# Tuning a nanobody against FliT

The target is the flagellar protein FliT from Lachnospiraceae.

Target sequence: MTGAYIDEIIKQYQKQYRIMTEIEHLTGELESAIQANDHVSIQLVLEMRQQAIHEMEACRRAVIILIDSIPVEQSGHIKGLLNKADDDIPGNEQEELLREKSYKVYEIVRHVIEMDRKLSLKTAGKDSFYYT

Starting nanobody: QVQLVESGGGSVQAGGSLRLSCAASGSISRIDDMGWYRQAPGKQRELVAAISRSGSADYADFVKGRFTISRDNAKNTVYLQMNSLKPEDTAVYYCKADIYRGLRPADFDSYWGQGTQVTVSS

Structure prediction before any mutation:
């Protein structure tokens, strides 16, 4: 039923948050390595960050696939919750948790994108999943 | 609008190979995710493989290393190399493209092709 899909989507956002926390940490380490001209550390951190970004991309696809599995009569409401549309209000604790977990991921993604932009002015790295 | 055109389907004997292609056209700047889904008669449509712009790929468990997804970002084209085909792989294969419109979790558009038939005889 739709509740089981919502539970799986919540689990994916919890995983996304953990991955984004790792990317945030690695982006800070990258900045430090660049400032120190530590080319060995720069290379290692970039490789670790790229692996985490690939894991994040897989989790994003998993959410889209789960949303596609929800009956159309209900998926519009679920998408509205995820996007914080004014007309879509959580109807229960499960939906409240869904919106909370998705919003925390949205917040950290925005933060990491800002960190990456500052580094990109120094390194010209523009082909990442953060770019829209 | 985005149009997806699949090609490369057909009939093969078990153990054979096919290569599917899907080209996207229309008013697009870039496609974020591309993928292949399949639907056999009486079954639900299921993911076969998906690939991001960066080249990160996911495969369904039933693929077991037999299929390889790839993409050419300059041509907005995704490919599915299917090896060691089995009769169970018989299905209509659909191309899908996803375009993210922003950073919000559900702010995306999806486009589907019309499908191409793959038939694997024993």
């Amino acid at each position: 039923m739709t509740g089981a899909y919502i539970d799986e989507i919540i689990k994916q956002y919890q995983k996304q948050y953990r991955i984004m926390t790792e990317i945030e940490h690695l982006t800070g380490e990258l900045e430090s390595a660049i400032q120190a001209n530590d080319h060995v550390s720069i290379q290692l951190v970039l490789e670790m960050r790229q692996q985490a970004i690939h894991e994040m991309e897989a989790c994003r696809r998993a959410v889209i696939i789960l949303i596609d599995s929800i009956p159309v009569e209900q998926s519009g409401h679920i998408k509205g919750l995820l996007n914080k549309a004014d007309d879509d209000i959580p109807g229960n604790e499960q939906e409240e948790l869904l919106r909370e977990k998705s919003y925390k991921v949205y917040e950290i993604v925005r933060h990491v994108i800002e960190m990456d932009r500052k580094l990109s002015l120094k390194t010209a790295g523009k082909d990442s999943f953060y770019y829209t | 609008q985005v149009q997806l055109v699949e090609s490369g389907g057909g009939s093969v004997q078990a153990g054979g190979s096919l290569r599917l292609s899907c080209a996207a056209s229309g008013s697009i700047s870039r496609i974020d995710d591309m993928g292949w889904y399949r639907q056999a008669p009486g079954k639900q449509r299921e993911l076969v493989a998906a690939i991001s712009r960066s080249g990160s790929a996911d495969y369904a468990d039933f693929v077991k290393g037999r299929f390889t997804i790839s993409r050419d970002n300059a041509k907005n084209t995704v490919y599915l190399q299917m090896n060691s085909l089995k009769p169970e792989d018989t299905a209509v294969y659909y191309c899908k493209a996803d375009i993210y419109r922003g950073l919000r979790p559900a702010d995306f558009d999806s486009y589907w092709g019309q499908g191409t038939q793959v038939t694997v005889s024993s």

Every structure and outcome here is computed, so a gain or loss reflects how a model judges the interface, with no laboratory measurement behind it.

## The tip of CDR3

What happens when the nanobody's third binding loop, CDR3, takes L103W, R104I and A106D together? L103 rests against target Y106, I113 and T132, and R104 against target N83 and Y106. A106 touches target K79 and L82, and its backbone hydrogen-bonds to N83. The result is a large predicted loss against the starting design, our incumbent. The model cannot place the variant reliably, so contacts offer no explanation.

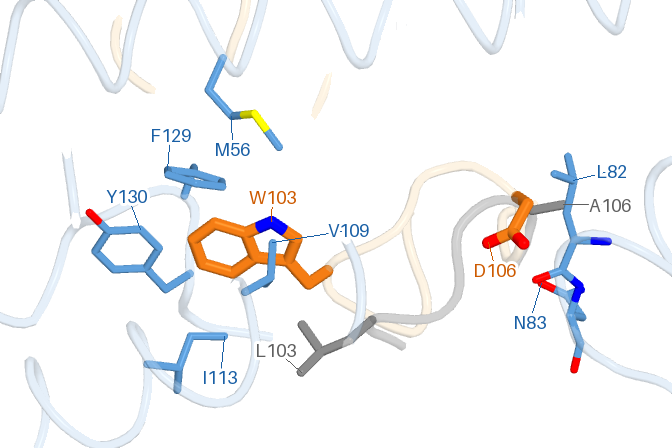
L103W and A106D overlaid on the incumbent's pose near target L82, I113 and F129, with old side chains gray, new ones orange and target residues blue. These views use one predicted model apiece and draw its polar contacts as dashes; only those that persist from model to model count as bonds in the text.

How does A106D fare alone, replacing the methyl group beside target K79 and L82? Predicted binding is much weaker. Aspartate keeps the contact with target L82 but loses K79 and the backbone bond to N83. In this pose, a charge probably sits poorly against the leucine.

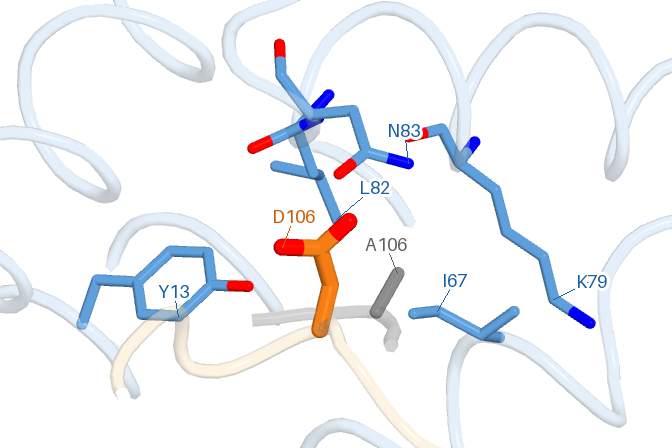
A106D beside target K79, L82 and N83.

What about P105L, at a proline nestled among target Y13, L82 and S102? This step is predicted to impair binding severely. Leucine leaves those partners for target R60. Proline's compact ring and restricted backbone may be what shape the loop to fit.

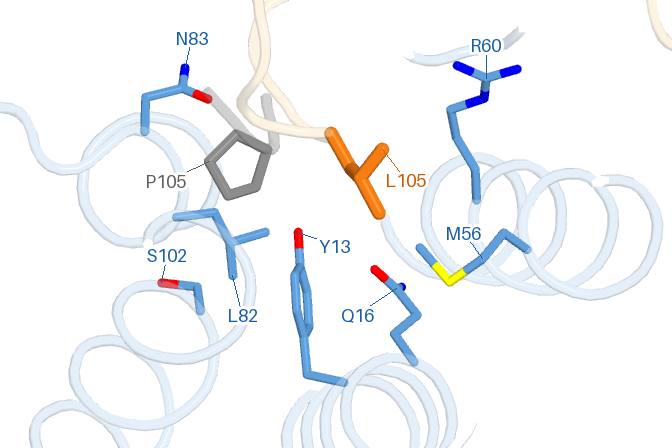
P105L among target Y13, R60, L82 and S102.

Can L103W and A106D work with R104 left in place? They alter the leucine against target I113 and the alanine against target L82. The pair brings a large predicted loss and no dependable pose, so R104I is not needed for a setback of this size.

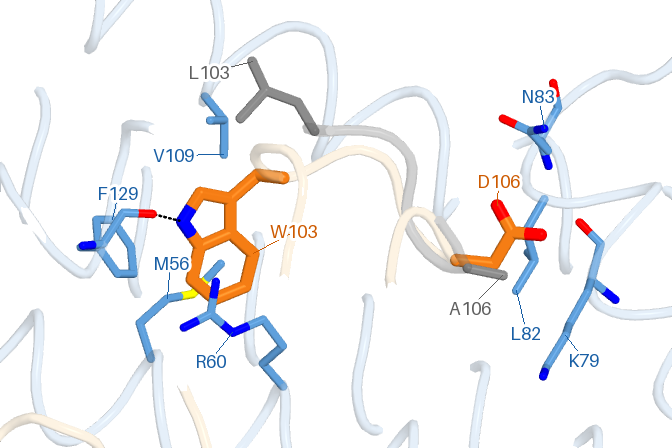
L103W and A106D near target M56, L82 and F129.

What if S52D in CDR2 joins L103T and P105L? S52 hydrogen-bonds to target E57, while L103 and P105 cover hydrophobic target residues including I113 and L82. Predicted binding is far weaker, and the pose is uncertain. Aspartate might repel target E57, but P105L is already damaging alone.

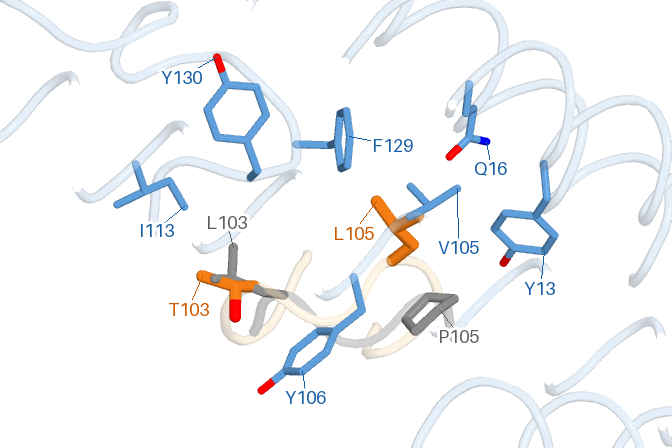
P105L and L103T near target Y13, Y106 and I113.

Does the loop suit the greasier combination G102A, L103F and R104F? G102 only grazes target T132, while L103 and R104 both lean on target Y106. The step is a predicted loss. A102 stays peripheral, F103 touches target I113, and F104 meets target Q16. Neither ring retains the contact with target Y106, which may contribute.

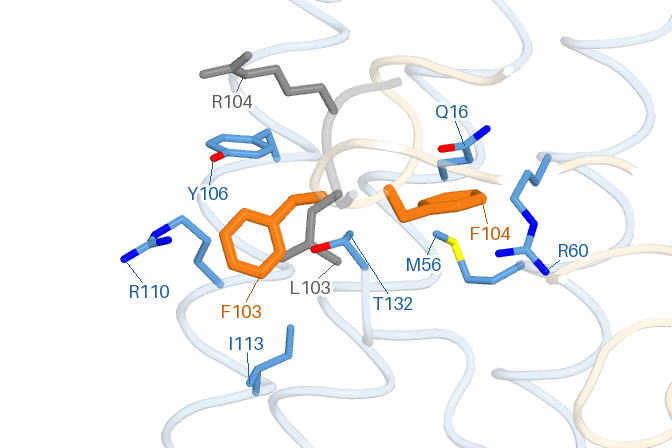
L103F and R104F around target Q16, Y106 and I113.

What does R104T do, shortening the arginine that lies along target N83 and Y106? It is predicted to impair binding. Threonine still touches target Y106, hydrogen-bonds to N83 and reaches R60 through its backbone. These plausible contacts do not explain the loss.

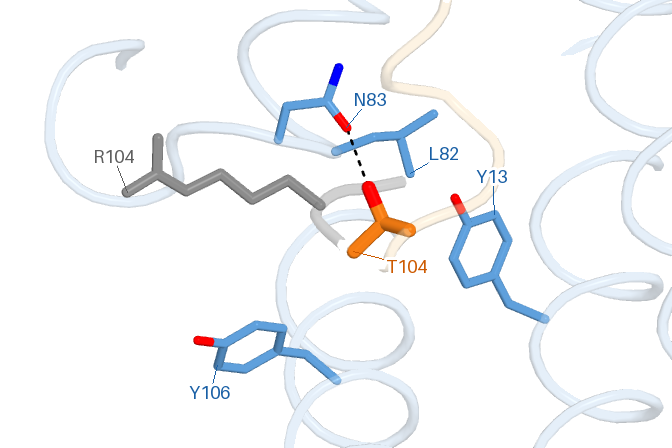
R104T beside target N83 and Y106.

## CDR2 and target R61

Can an aromatic ring, through D58W, stand in for the nanobody's salt bridge from D58 to target R61? Predicted binding weakens. Tryptophan finds no lasting partner, and the nanobody also loses D33's salt bridge to target R61 and S52's hydrogen bond to target E57. D58 probably helps hold this polar patch together.

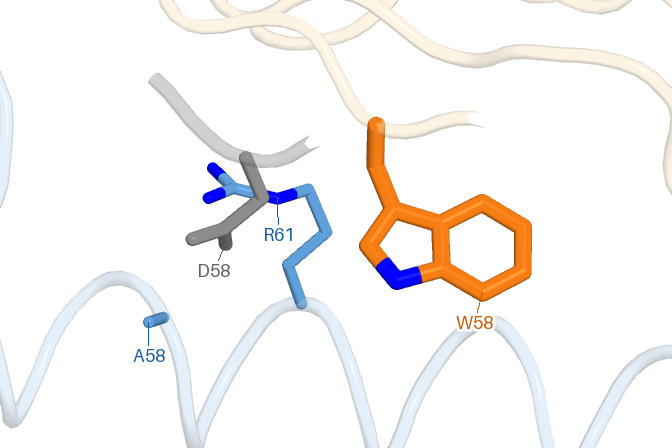
D58W near target A58 and R61.

## Along CDR3

How do R104I and A106D behave with L103 retained? Both original residues contact target N83, and A106 also meets target K79 and L82. A large predicted loss follows. I104 lies against target Y13 and Y106, and D106 against L82, but neither holds N83. The outcome resembles A106D alone, suggesting that isoleucine does not relieve the problem here.

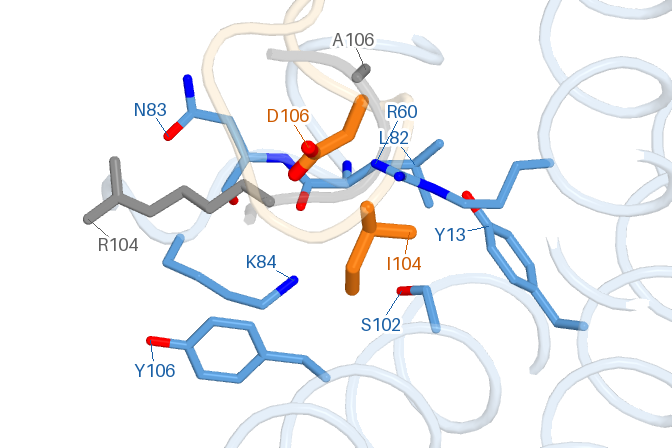
R104I and A106D among target Y13, L82, N83 and Y106.

What comes of D98T with F108Y? D98 merely brushes target I64, whereas F108 sits against target I64, I67 and K79. The pair is predicted to improve binding and becomes the incumbent. Y108 preserves the ring contacts and adds a hydrogen bond to target D68, as does nanobody S110, while T98 stays marginal. The new hydroxyl is a plausible cause, though removing D98's charge could also matter.

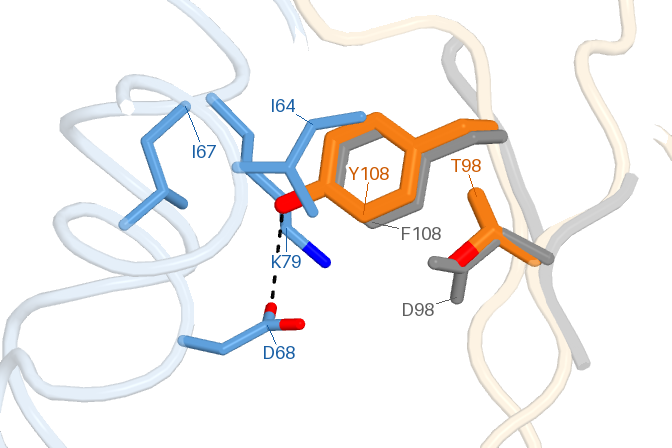
F108Y and D98T near target I64, I67, D68 and K79.

From there, what is the effect of D107I and Y108R? D107 scarcely reaches target N83, while Y108 has the ring contacts and hydrogen bond just described. Predicted binding falls sharply, with no trustworthy pose. Replacing an aromatic ring with a charge beside target I64 and I67 is a likely cost, though the step does not isolate it.

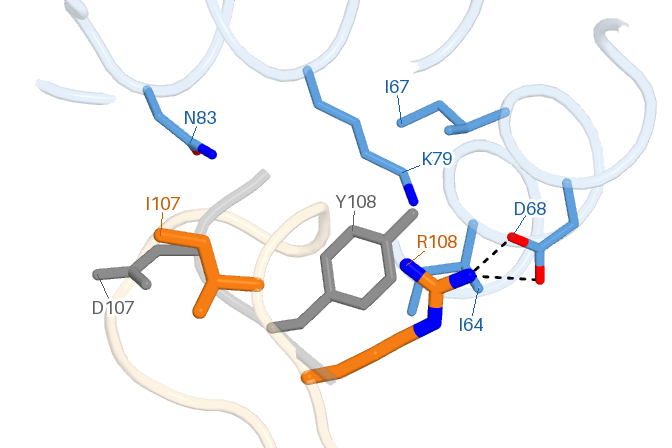
Y108R and D107I near target I64, I67 and N83.

How about Y100D with P105I? Y100 lies across target R60 and I64, and P105 among target Y13, L82 and S102. This is a large predicted loss. D100 forms a salt bridge with target R60 and I105 keeps proline's partners, but nanobody L103 and R104 both come away from target Y106. The new charge pair seemingly cannot offset a missing ring and a disturbed loop.

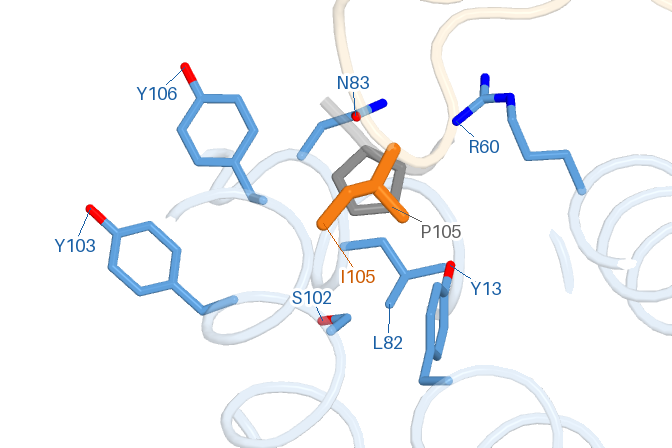
P105I among target Y13, L82, S102 and Y106.

What if L103W accompanies the reversion Y108F? L103 now touches target Y106 and I113, and Y108 bonds to target D68. The combination is predicted to impair binding greatly. W103 extends to target Y130, Y131 and T132, while F108 keeps its ring contacts but loses the D68 bond. Broader contact is evidently no guarantee, and either mutation could be responsible.

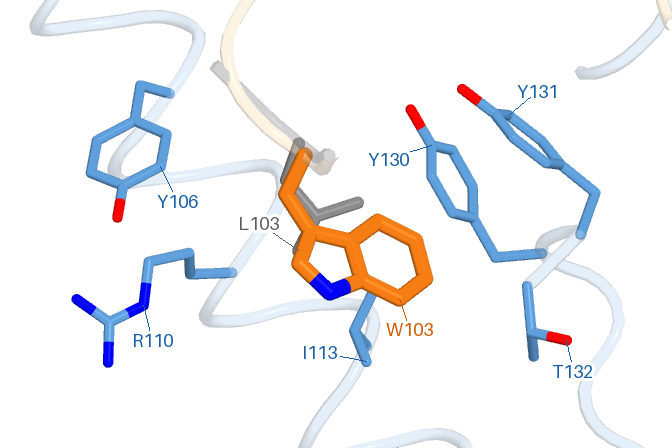
L103W beside target Y106, I113, Y130, Y131 and T132.

## CDR1, CDR3 and the helix around target I64

What happens when D33W replaces CDR1's salt bridge to target R61 with a bulky ring? Predicted binding is stronger, and W33 joins the incumbent. It lies against target R61 and I64, and framework Y37 gains a hydrogen bond to target D68, although nanobody S52 and Y108 lose their hydrogen bonds. Covering the nonpolar parts of this helix is probably worth more here than the charge pair.

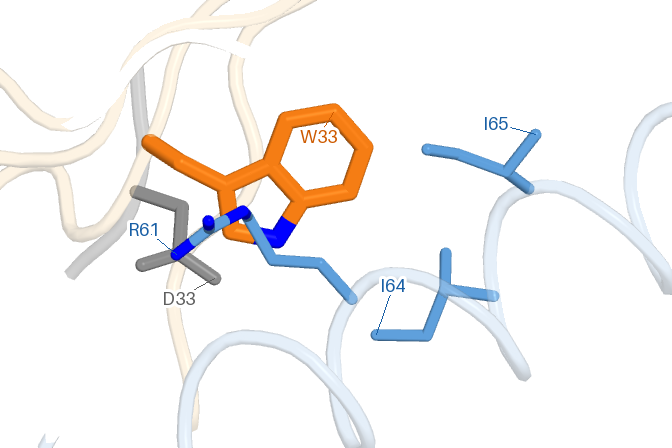
D33W near target R61, I64 and I65.

Does Y100W suit the same helix when paired with D107L? Y100 covers target R60 and I64, and D107 now hydrogen-bonds to target N83. The outcome is a large predicted loss. W100 keeps the same partners and L107 bonds to target N83 through its backbone, while nanobody Y37 loses its packing against target D68. Such modest changes do not account for the size of the drop.

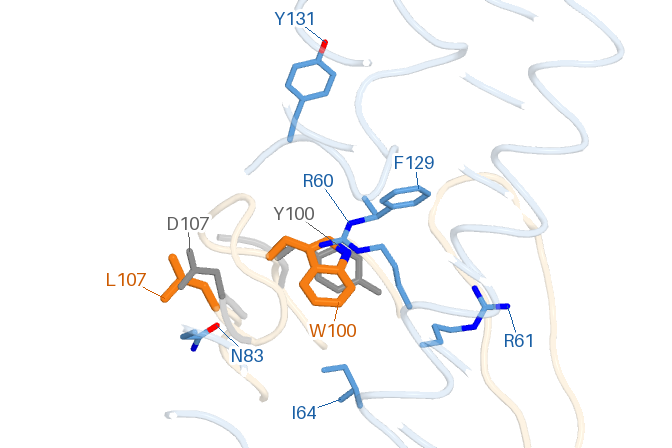
Y100W and D107L near target R60, I64 and N83.

How do L103W, R104I and A106D, the opening trio, fare on this incumbent? L103 touches target Y106 and I113, R104 meets target N83 and Y106, and A106 contacts target K79, L82 and N83. This time they give a predicted gain, and all three are carried forward.

The pose shifts. W103 settles against target I53, I113 and F129, while I104 touches target Y106 and bonds to R60 through its backbone. D106 finds a hydrogen bond with target Y13 and a salt bridge with K84. The intervening mutations, D33W, D98T and F108Y, apparently permit an arrangement in which the tryptophan has a hydrophobic seat and the aspartate has polar partners. No single member of the trio can take the credit.

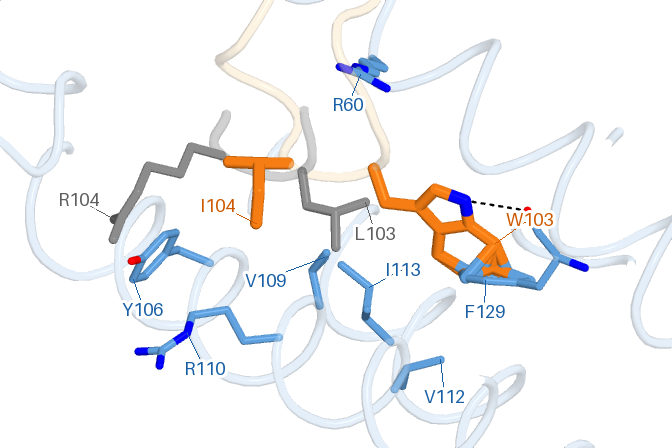
L103W and R104I near target R60, Y106, I113 and F129, with the earlier nanobody overlaid on the variant's pose.

## The CDR1 edge and the CDR3 backbone

Does R30S matter, given that this CDR1 arginine now has no consistent contact with the target? Predicted binding is essentially unchanged, and the incumbent keeps R30. Serine finds no partner either, as expected of a position outside the current interface.

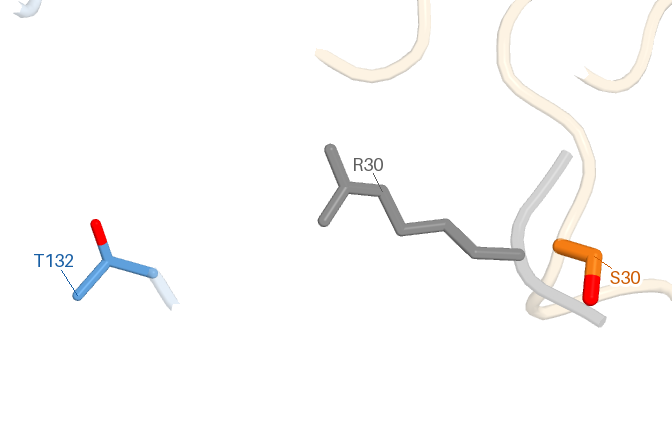
R30S near target T132.

What do G102Y and Y108R do together? G102's backbone hydrogen-bonds to target R60, and Y108 rests on target I64. They are predicted to impair binding severely, so neither is kept. With no reliable pose, the cause is uncertain: tyrosine may distort a turn that suits glycine, and arginine may be a poor substitute for the ring.

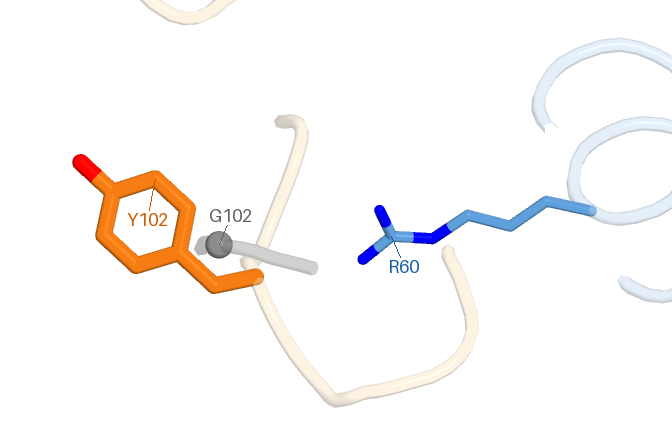
G102Y overlaid on the incumbent's pose beside target R60.

## What FliT wants from a binder

The best design carries D33W, D98T, L103W, R104I, A106D and F108Y. Its interface is confidently modelled, and its predicted binding is far stronger than the starting nanobody's.

Final sequence: QVQLVESGGGSVQAGGSLRLSCAASGSISRIDWMGWYRQAPGKQRELVAAISRSGSADYADFVKGRFTISRDNAKNTVYLQMNSLKPEDTAVYYCKATIYRGWIPDDYDSYWGQGTQVTVSS

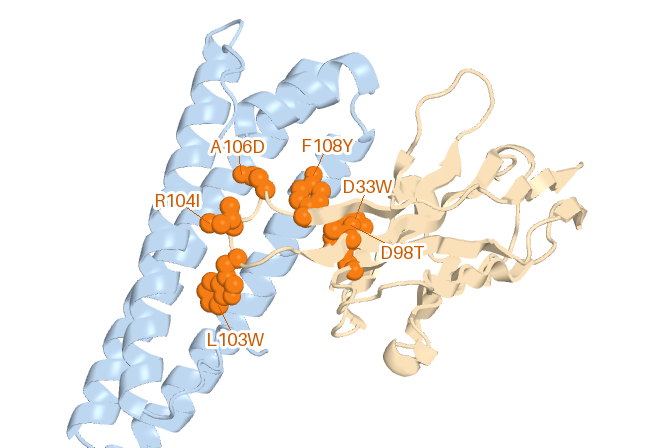
The final complex, with the target pale blue, the nanobody pale orange and the mutated side chains as orange spheres.

The predictions favor aromatic side chains at nanobody positions 33, 100 and 108, covering the target helix from E57 to I65. Polar anchors flank them: nanobody D58 pairs with target R61, and nanobody K96 and Y37 hold target D68.

At the CDR3 tip, they favor keeping G102 and P105 in a loop whose backbone hydrogen-bonds to target R60. W103 supplies hydrophobic bulk against target I53, I113 and F129, I104 covers target Y106, and acidic D106 meets target Y13 and K84. That trio is favored only on the design carrying W33, T98 and Y108, so a rejected combination can deserve another try once its surroundings change.

The predictions argue against leucine at nanobody position 105, tryptophan at 58, and aspartate at 106 where it lacks a polar partner. Putting a charge in place of the ring at 100 or 108 also looks unfavorable, though that evidence comes only from combined mutations.